The starting design is a 64-residue helical minibinder against a polyketide cyclase. Its first two helices lie against a target helix and a neighbouring hydrophobic loop, while the segment joining them follows a target strand. All structures and binding effects described here are computed, not measured.

Target sequence: MEKEVTVSKEIAATPEQVWDLVTDLPSMGRWSPENDGGDWIRGATGPALGAKFKGKNSWEGKSWKAPVTITEFEAPNRFAFEMRIPLIGGSDWSFDIESTDSGCKVTQTWIDQRTKALEVIGGKVSGVPDRASHTRMSMQTTLDNLANELESQGSSNF

Starting binder: SAEEFATAMFFLANFDDPEEVLRILKQFFSKKGFRRFLEIALKYKEENNGSKKAIKALKKFLAQ

Here is the predicted structure of the unmutated complex.
């Protein structure tokens, strides 16, 4: 079973434009097929290193929440966060944004940090037995939707 | 195991449909183990202002 999944897409937009969208976690429901946004928690009011966020997720009639903490926040090139639950593990997520001649290359990475119990029980509860394959689809869809949004605006840049 | 117990508590706390979660979780425990999980979870939720929906679901499963 894959423990790390990486997807990439060239986007005809600036790194800063992508940065502003991917770090706006409450609005991720516009791009993600599974994440519906969520709320900053424990005193956080926006994206920043160490900020805590409770993501809201749904898939095929099931809904759940997932708490994450921002672990890397280096505008506009590197944004990372993690889910860590004592005894059961979690996951790591990151965006790497690299400037290119025609815009940027956005790479999204997921690293599986789950214990066996979280993997097995989570597969039944979520209805997703192959989290790695599902995550690859979800992350690629997110990048495709980001590109569609930003590139529909790119011809109007000054 | 402690991992299984912690996992069950995580999903009960974070999944929007606690009855569905409990129905699925039942499959991963012995009958005695599941009853003990229900008792501990109910006590925790009542003591910590847990979701009323989760508390109702826990009581329903304990009554079976």
């Amino acid at each position: 079973m894959e423990k790390e999944v990486t997807v990439s897409k060239e986007i005809a937009a600036t790194p800063e434009q992508v940065w502003d969208l991917v770090t706006d976690l409450p609005s991720m429901g516009r791009w993600s097929p599974e994440n519906d946004g969520g709320d900053w928690i424990r005193g956080a009011t926006g994206p920043a290193l160490g900020a805590k966020f409770k993501g809201k997720n749904s898939w095929e009639g099931k809904s759940w929440k997932a708490p994450v903490t921002i672990t890397e926040f280096e505008a506009p090139n590197r944004f990372a966060f993690e889910m860590r639950i004592p005894l059961i593990g979690g996951s790591d997520w990151s965006f790497d944004i690299e400037s290119t001649d025609s815009g940027c290359k956005v790479t999204q990475t997921w690293i599986d940090q789950r214990t066996k119990a979280l993997e097995v029980i989570g597969g039944k509860v979520s209805g997703v037995p192959d989290r790695a394959s599902h995550t690859r689809m979800s992350m690629q869809t997110t990048l495709d939707n980001l590109a569609n949004e930003l590139e529909s605006q790119g011809s109007s840049n000054f | 195991s402690a991992e299984e117990f912690a996992t069950a508590m995580f999903f009960l706390a974070n999944f929007d449909d606690p009855e569905e979660v409990l129905r699925i979780l039942k499959q991963f425990f012995s009958k005695k183990g599941f009853r003990r999980f229900l008792e501990i979870a109910l006590k925790y939720k009542e003591e910590n202002n847990g979701s009323k929906k989760a508390i109702k679901a826990l009581k329903k499963f304990l009554a079976q």

The binder's T7, F11, I24 and F28 cover the target helix from A117 to V125, and its A6 and F10 meet the target loop at I85, L87 and I88. Binder F15 rests against target W64 and V125, flanked by backbone hydrogen bonds to the strand.

## Mutant 1: N14->V

Binder N14 makes a backbone-to-backbone hydrogen bond with target K65. With valine, predicted binding is essentially unchanged, and the starting design remains the current lead. The bond survives, presumably because it needs no particular side chain, and binder F10 picks up target L118.

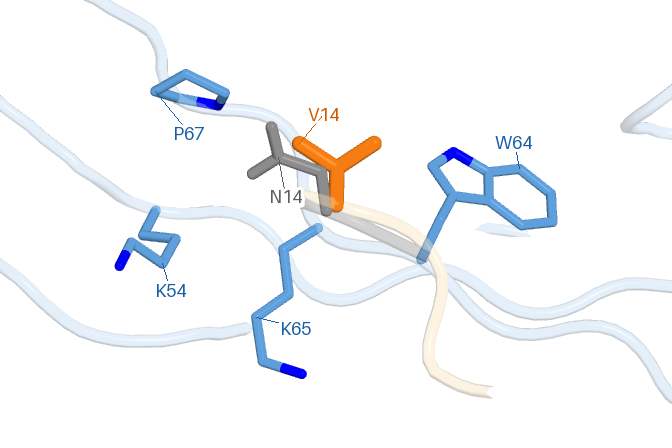
N14->V near target W64, K65 and P67, with the old side chain gray, the new one orange and target residues blue. Dashes in these pictures mark polar contacts in a single prediction; the text counts only contacts that most of the models share.

## Mutant 2: F11->Q, F15->T, L25->Y

F11 lies against target L118, I121, G122 and V125, F15 against W64 and V125, and L25 only grazes I121. Together, the mutations are expected to hurt. The model cannot place this mutant reliably. Swapping two interface rings for polar groups is a plausible cause, though no mutation is isolated.

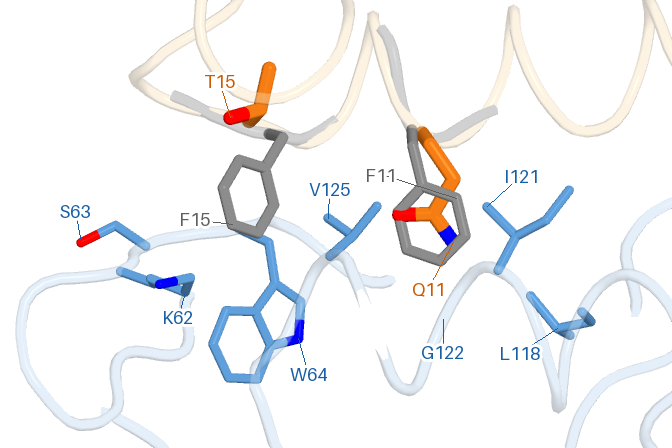
F11->Q and F15->T, overlaid on the earlier design's pose, near target W64, I121 and V125.

## Mutant 3: E20->H

E20, in helix 2, just brushes target K62. Predicted binding is improved, making this the current lead. Histidine sits against target K62 and hydrogen bonds to the V125 backbone, while binder D16 loses its salt bridge to target K65. The gain may reflect the new contacts, removal of a poorly placed negative charge, or both.

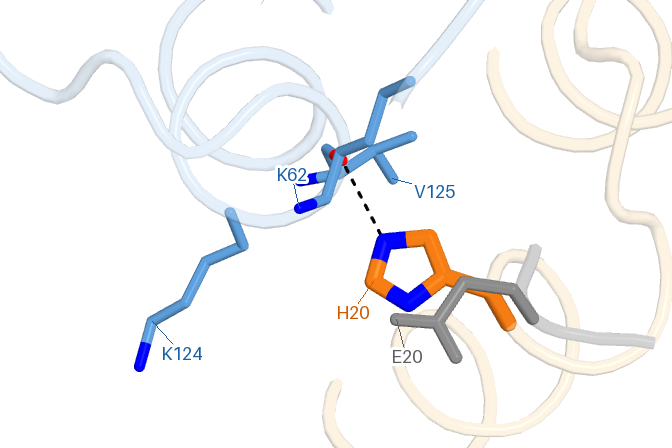
E20->H beside target K62, K124 and V125.

## Mutant 4: I24->Q

I24 leans from helix 2 onto target K124 and V125. Glutamine reduces predicted binding. No dependable bound structure emerges, but an amide probably suits valine and the hydrocarbon stem of lysine less well than isoleucine does.

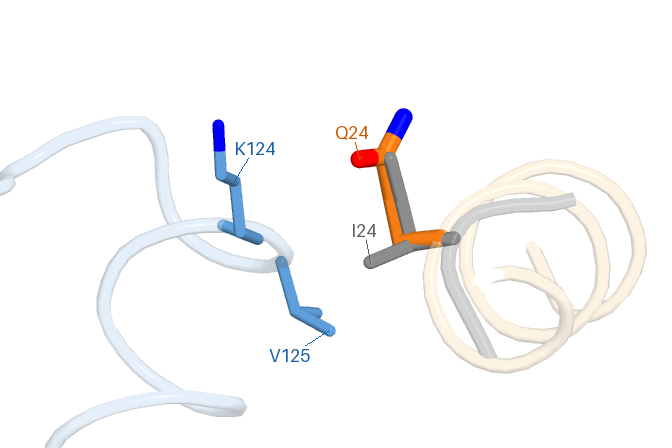
I24->Q facing target K124 and V125.

## Mutant 5: A6->V, F15->Y, L25->Y

A6 touches target L87, F15 now contacts target W64, V125 and S126, and L25 skims target I121. Predicted binding is reduced, and the binder's placement becomes uncertain. Each replacement is larger, so crowding is possible, but its source cannot be assigned.

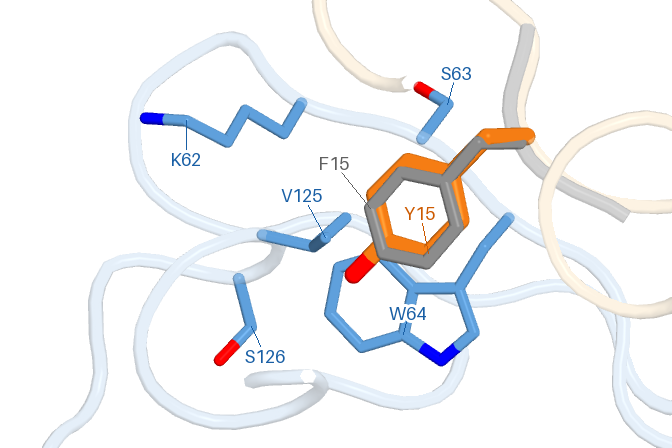
F15->Y among target W64, V125 and S126.

## Mutant 6: E3->K

E3, early in helix 1, rests on target T115. Reversing its charge leaves predicted binding about the same, and lysine is not kept. It only grazes target L87 and I88, while contact with target L118 passes from binder T7 to F10. Charge here seems to matter little.

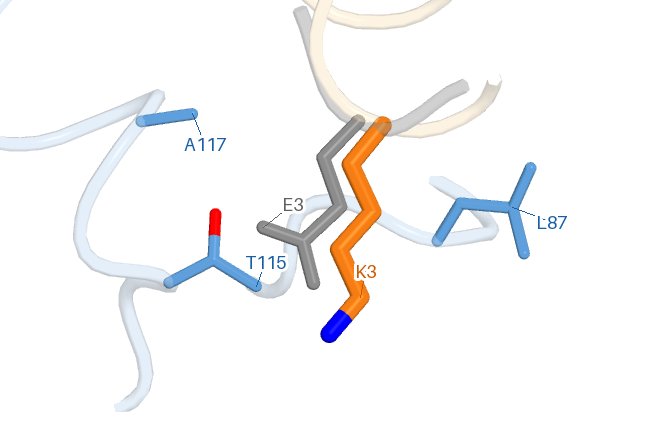
E3->K near target L87, T115 and A117.

## Mutant 7: K56->E

K56, in helix 4, has no lasting contact with the target. This mutation is expected neither to help nor to hurt, and the current lead stands. Glutamate also stays off the interface, which likely explains the indifference.

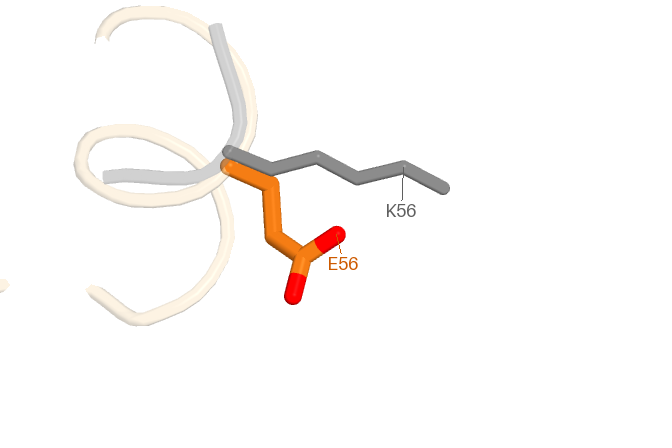
K56->E, with no target residue near enough to draw.

## Mutant 8: A2->P, E19->D, K52->Q

A2 lightly touches target L87, while E19 and K52 make no persistent target contact. Predicted binding is effectively unchanged, so none is carried forward. The replacements repeat that contact pattern, suggesting these positions are peripheral.

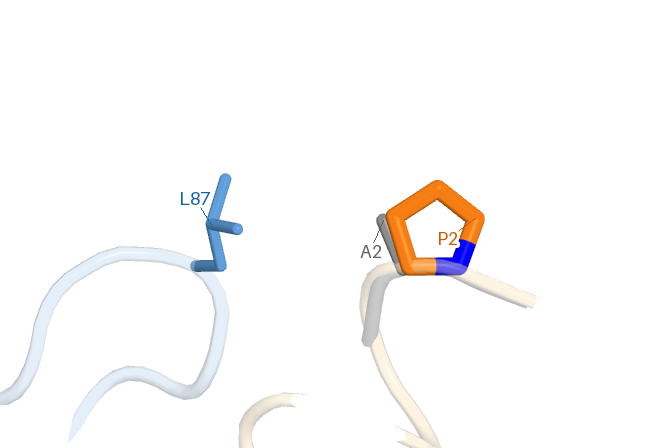
A2->P next to target L87.

## Mutant 9: F15->M

F15 reaches from the binder's loop to target W64, V125 and S126. Methionine makes little difference to predicted binding, and phenylalanine stays. The new side chain keeps target W64 and V125 but loses S126, so a flexible hydrophobe can apparently stand in for the ring.

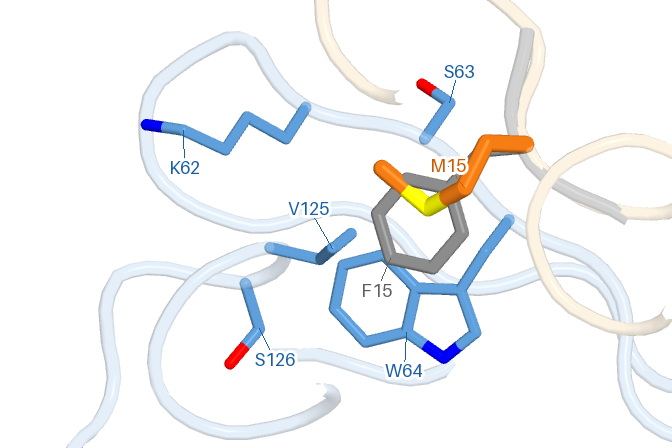
F15->M beside target W64, V125 and S126.

## Mutant 10: F15->D

The same phenylalanine, against target W64, V125 and S126, becomes aspartate. Predicted binding is sharply reduced, with no reliable placement. A short carboxylate probably fails to cover this greasy patch and is costly to strip of water.

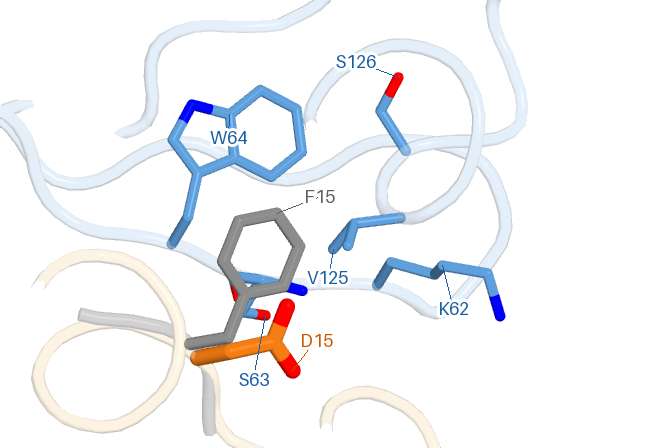
F15->D beside target W64, V125 and S126.

## Mutant 11: E4->L

E4, in helix 1, makes only glancing contact with target A117. Leucine is expected to help greatly and joins the current lead. It merely brushes target I121, but other contacts shift: binder E3 gains a hydrogen bond to target T115, F10 takes over target L118 from T7, and D16 regains its salt bridge to target K65. Leucine's own contact hardly explains the gain; its helix-forming tendency or lack of charge may seat the helix better.

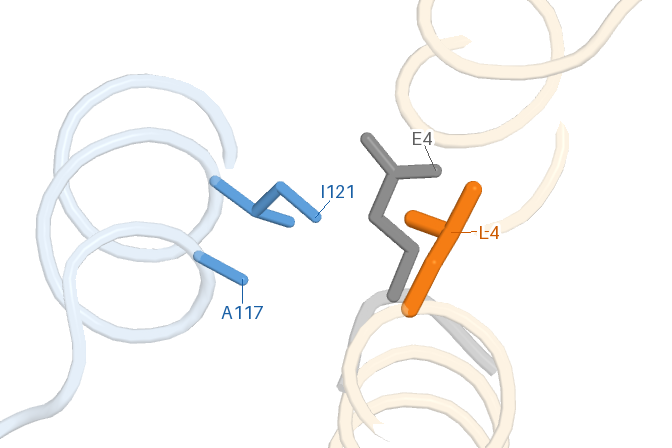
E4->L near target A117 and I121.

## Mutant 12: F11->L, F28->Y, Y44->S

F11 covers target L118, I121, G122 and V125, and F28 covers target V120, I121 and K124. Y44, in helix 3, has no regular target contact. Predicted binding is greatly improved, and all three enter the current lead.

L11 keeps target I121 and G122, Y28 keeps target V120 and I121, and S44 stays off the interface. Binder T7 regains target L118 and F10 reaches target M83, while L25 loses target I121. A smaller residue at 11 may let helix 1 settle closer, but the credit cannot be divided.

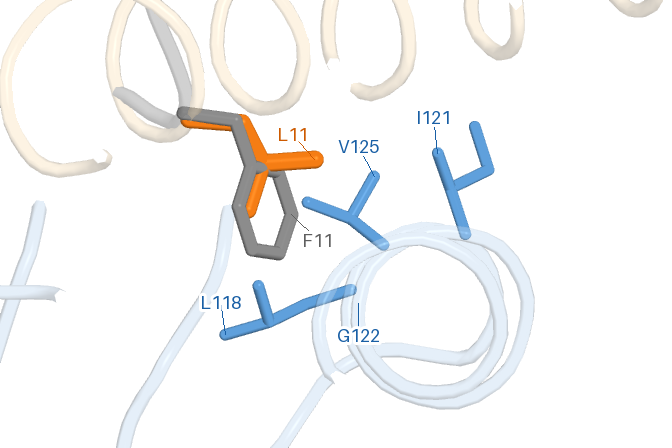
F11->L facing target L118, I121, G122 and V125.

## Mutant 13: F10->L

F10 nestles among target M83, I85, I88 and L118. Leucine is expected to hurt badly. It loses target M83 while keeping the others, suggesting that this hollow needs the ring's reach and bulk as well as hydrophobicity.

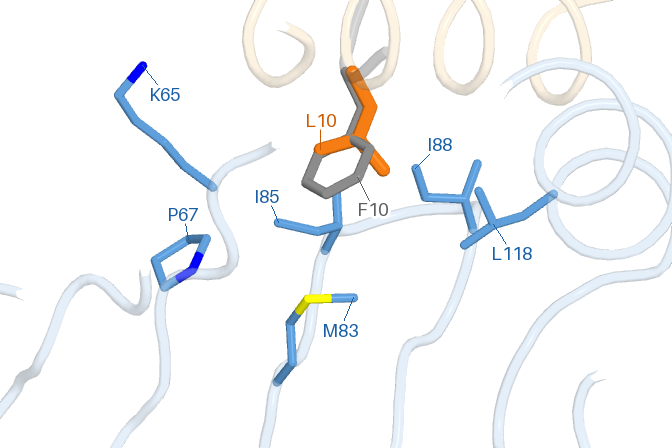
F10->L among target M83, I85, I88 and L118.

## Mutant 14: T7->R

T7 sits against target A117, L118 and I121. With arginine, predicted binding is greatly reduced and the bound arrangement is uncertain. There is probably no room for a long, charged side chain where these helices meet.

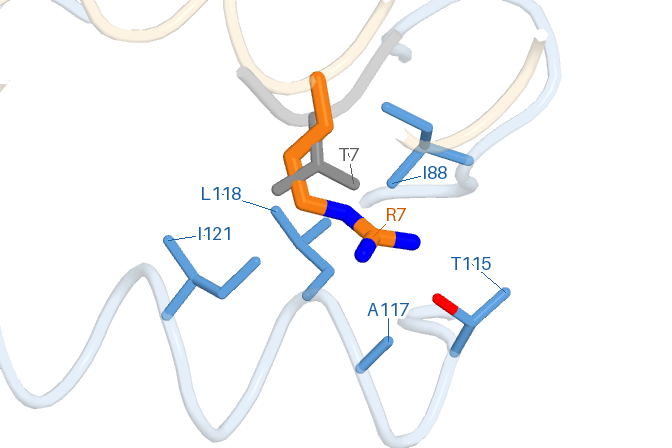
T7->R against target A117, L118 and I121.

## Mutant 15: Y28->R

Y28, in helix 2, lies over target V120 and I121. Predicted binding is reduced by this swap. Arginine keeps only target I121, and likely covers this nonpolar surface less well than a ring.

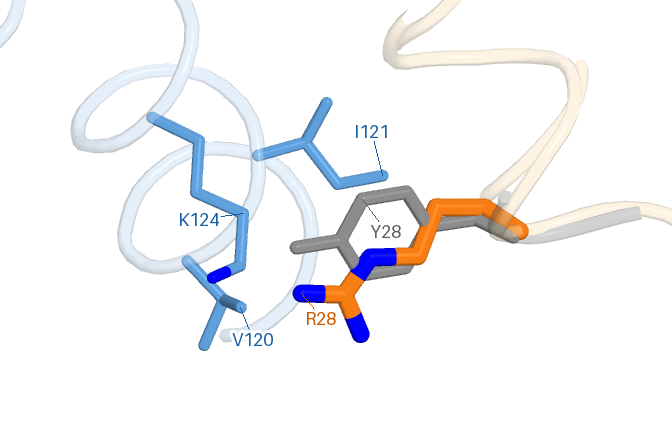
Y28->R near target V120, I121 and K124.

## Mutant 16: T7->L, F15->L, H20->Q

T7 contacts target A117, L118 and I121, and F15 contacts target W64, V125 and S126. H20 touches target K62 and V125, hydrogen bonding to the latter's backbone. The combination is expected to hurt severely and yields no trustworthy pose. Crowding at 7 would fit the arginine result, although either other mutation could contribute.

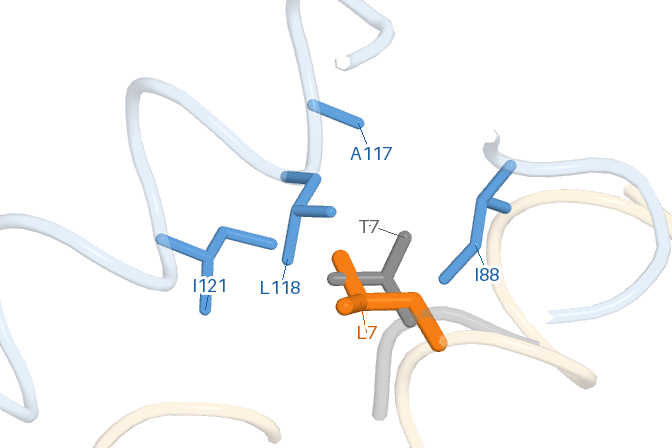
T7->L beside target I88, A117, L118 and I121.

## Mutant 17: A2->R

A2 scarcely reaches target L87. Predicted binding is about unchanged, so alanine stays. Arginine does lie against that leucine, but extra contact at the rim appears to be worth little.

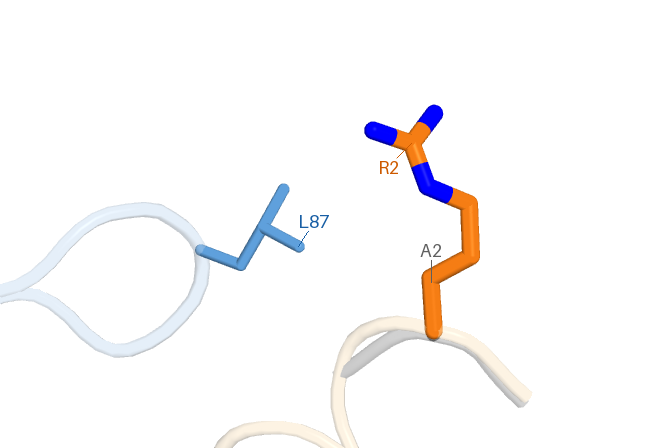
A2->R next to target L87.

## Mutant 18: T7->F, F10->Y, Y28->F

T7 meets target A117, L118 and I121, F10 meets target M83, I85, I88 and L118, and Y28 meets target V120 and I121. Predicted binding is strongly reduced, and the binder cannot be placed with confidence. Bulk at 7 or a buried hydroxyl at 10 seems a likelier cause than restoring F28, though none is tested alone.

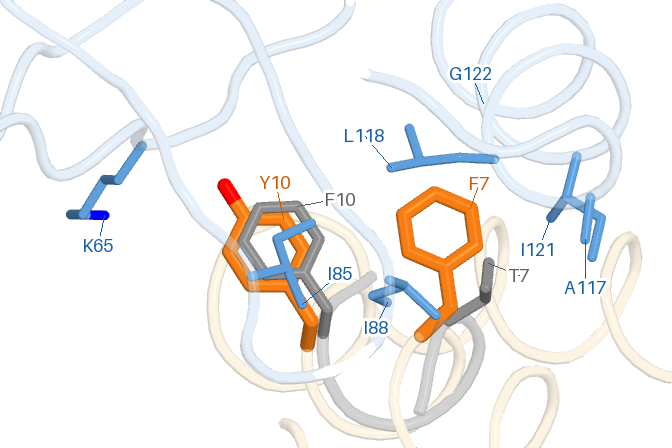
T7->F and F10->Y near target I85, I88, L118 and I121.

## Mutant 19: E3->V, H20->N, K45->A

E3 hydrogen bonds to target T115 and the A117 backbone. H20 touches target K62 and bonds to the V125 backbone, while K45 has no stable target contact. Predicted binding is roughly unchanged, and the current lead is retained. V3 and N20 make only fleeting contacts and A45 no steady one, so these hydrogen bonds seem dispensable. Perhaps E20->H helps mainly by removing glutamate.

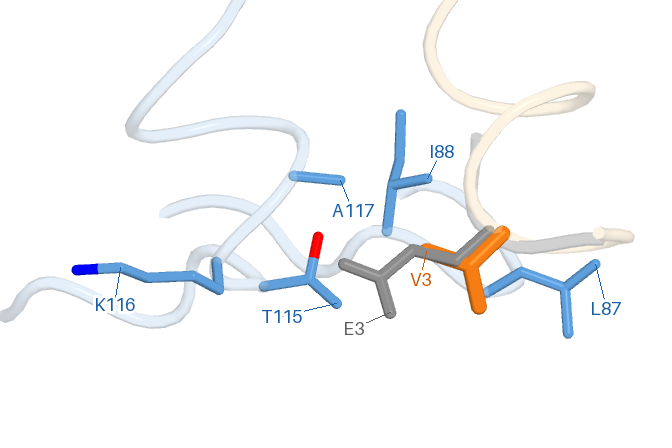
E3->V near target L87, I88, T115 and A117.

## What the target wants

The best design is mutant 12, carrying E4->L, F11->L, E20->H, F28->Y and Y44->S. Its predicted binding is greatly improved over the start, and its interface is modelled with confidence.

Final binder: SAELFATAMFLLANFDDPEHVLRILKQYFSKKGFRRFLEIALKSKEENNGSKKAIKALKKFLAQ

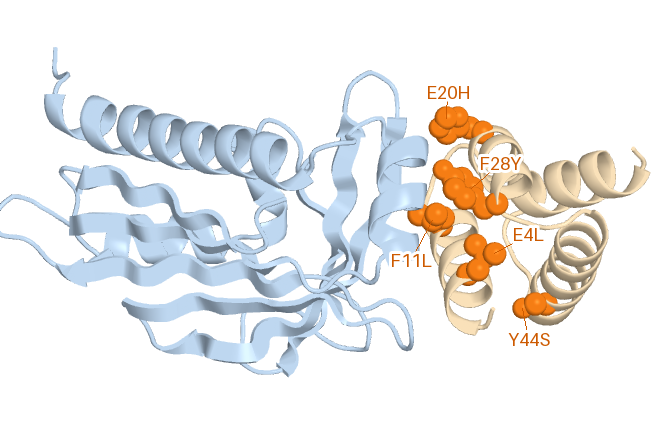
The final complex, with the target pale blue, the binder pale orange and side chains that differ from the start as orange spheres.

The predictions favor a closely fitted, mostly hydrophobic face. In helix 1, that means phenylalanine at 10 reaching target M83, a small residue such as threonine at 7, and leucine rather than glutamate at 4. Leucine at 11 and tyrosine at 28, both on target I121, are favored as part of a combination. Position 15 suits phenylalanine or methionine against target W64 and V125, and 24 prefers isoleucine to glutamine. Histidine beats glutamate at 20, while the backbones at 14 and 16 pair with the target strand.

The predictions argue against charge at 7, 15 or 28, bulk at 7, and shrinking 10. The substitutions tried at rim positions 2 and 3, and at 19, 45, 52 and 56 off the interface, offer little expected benefit or harm.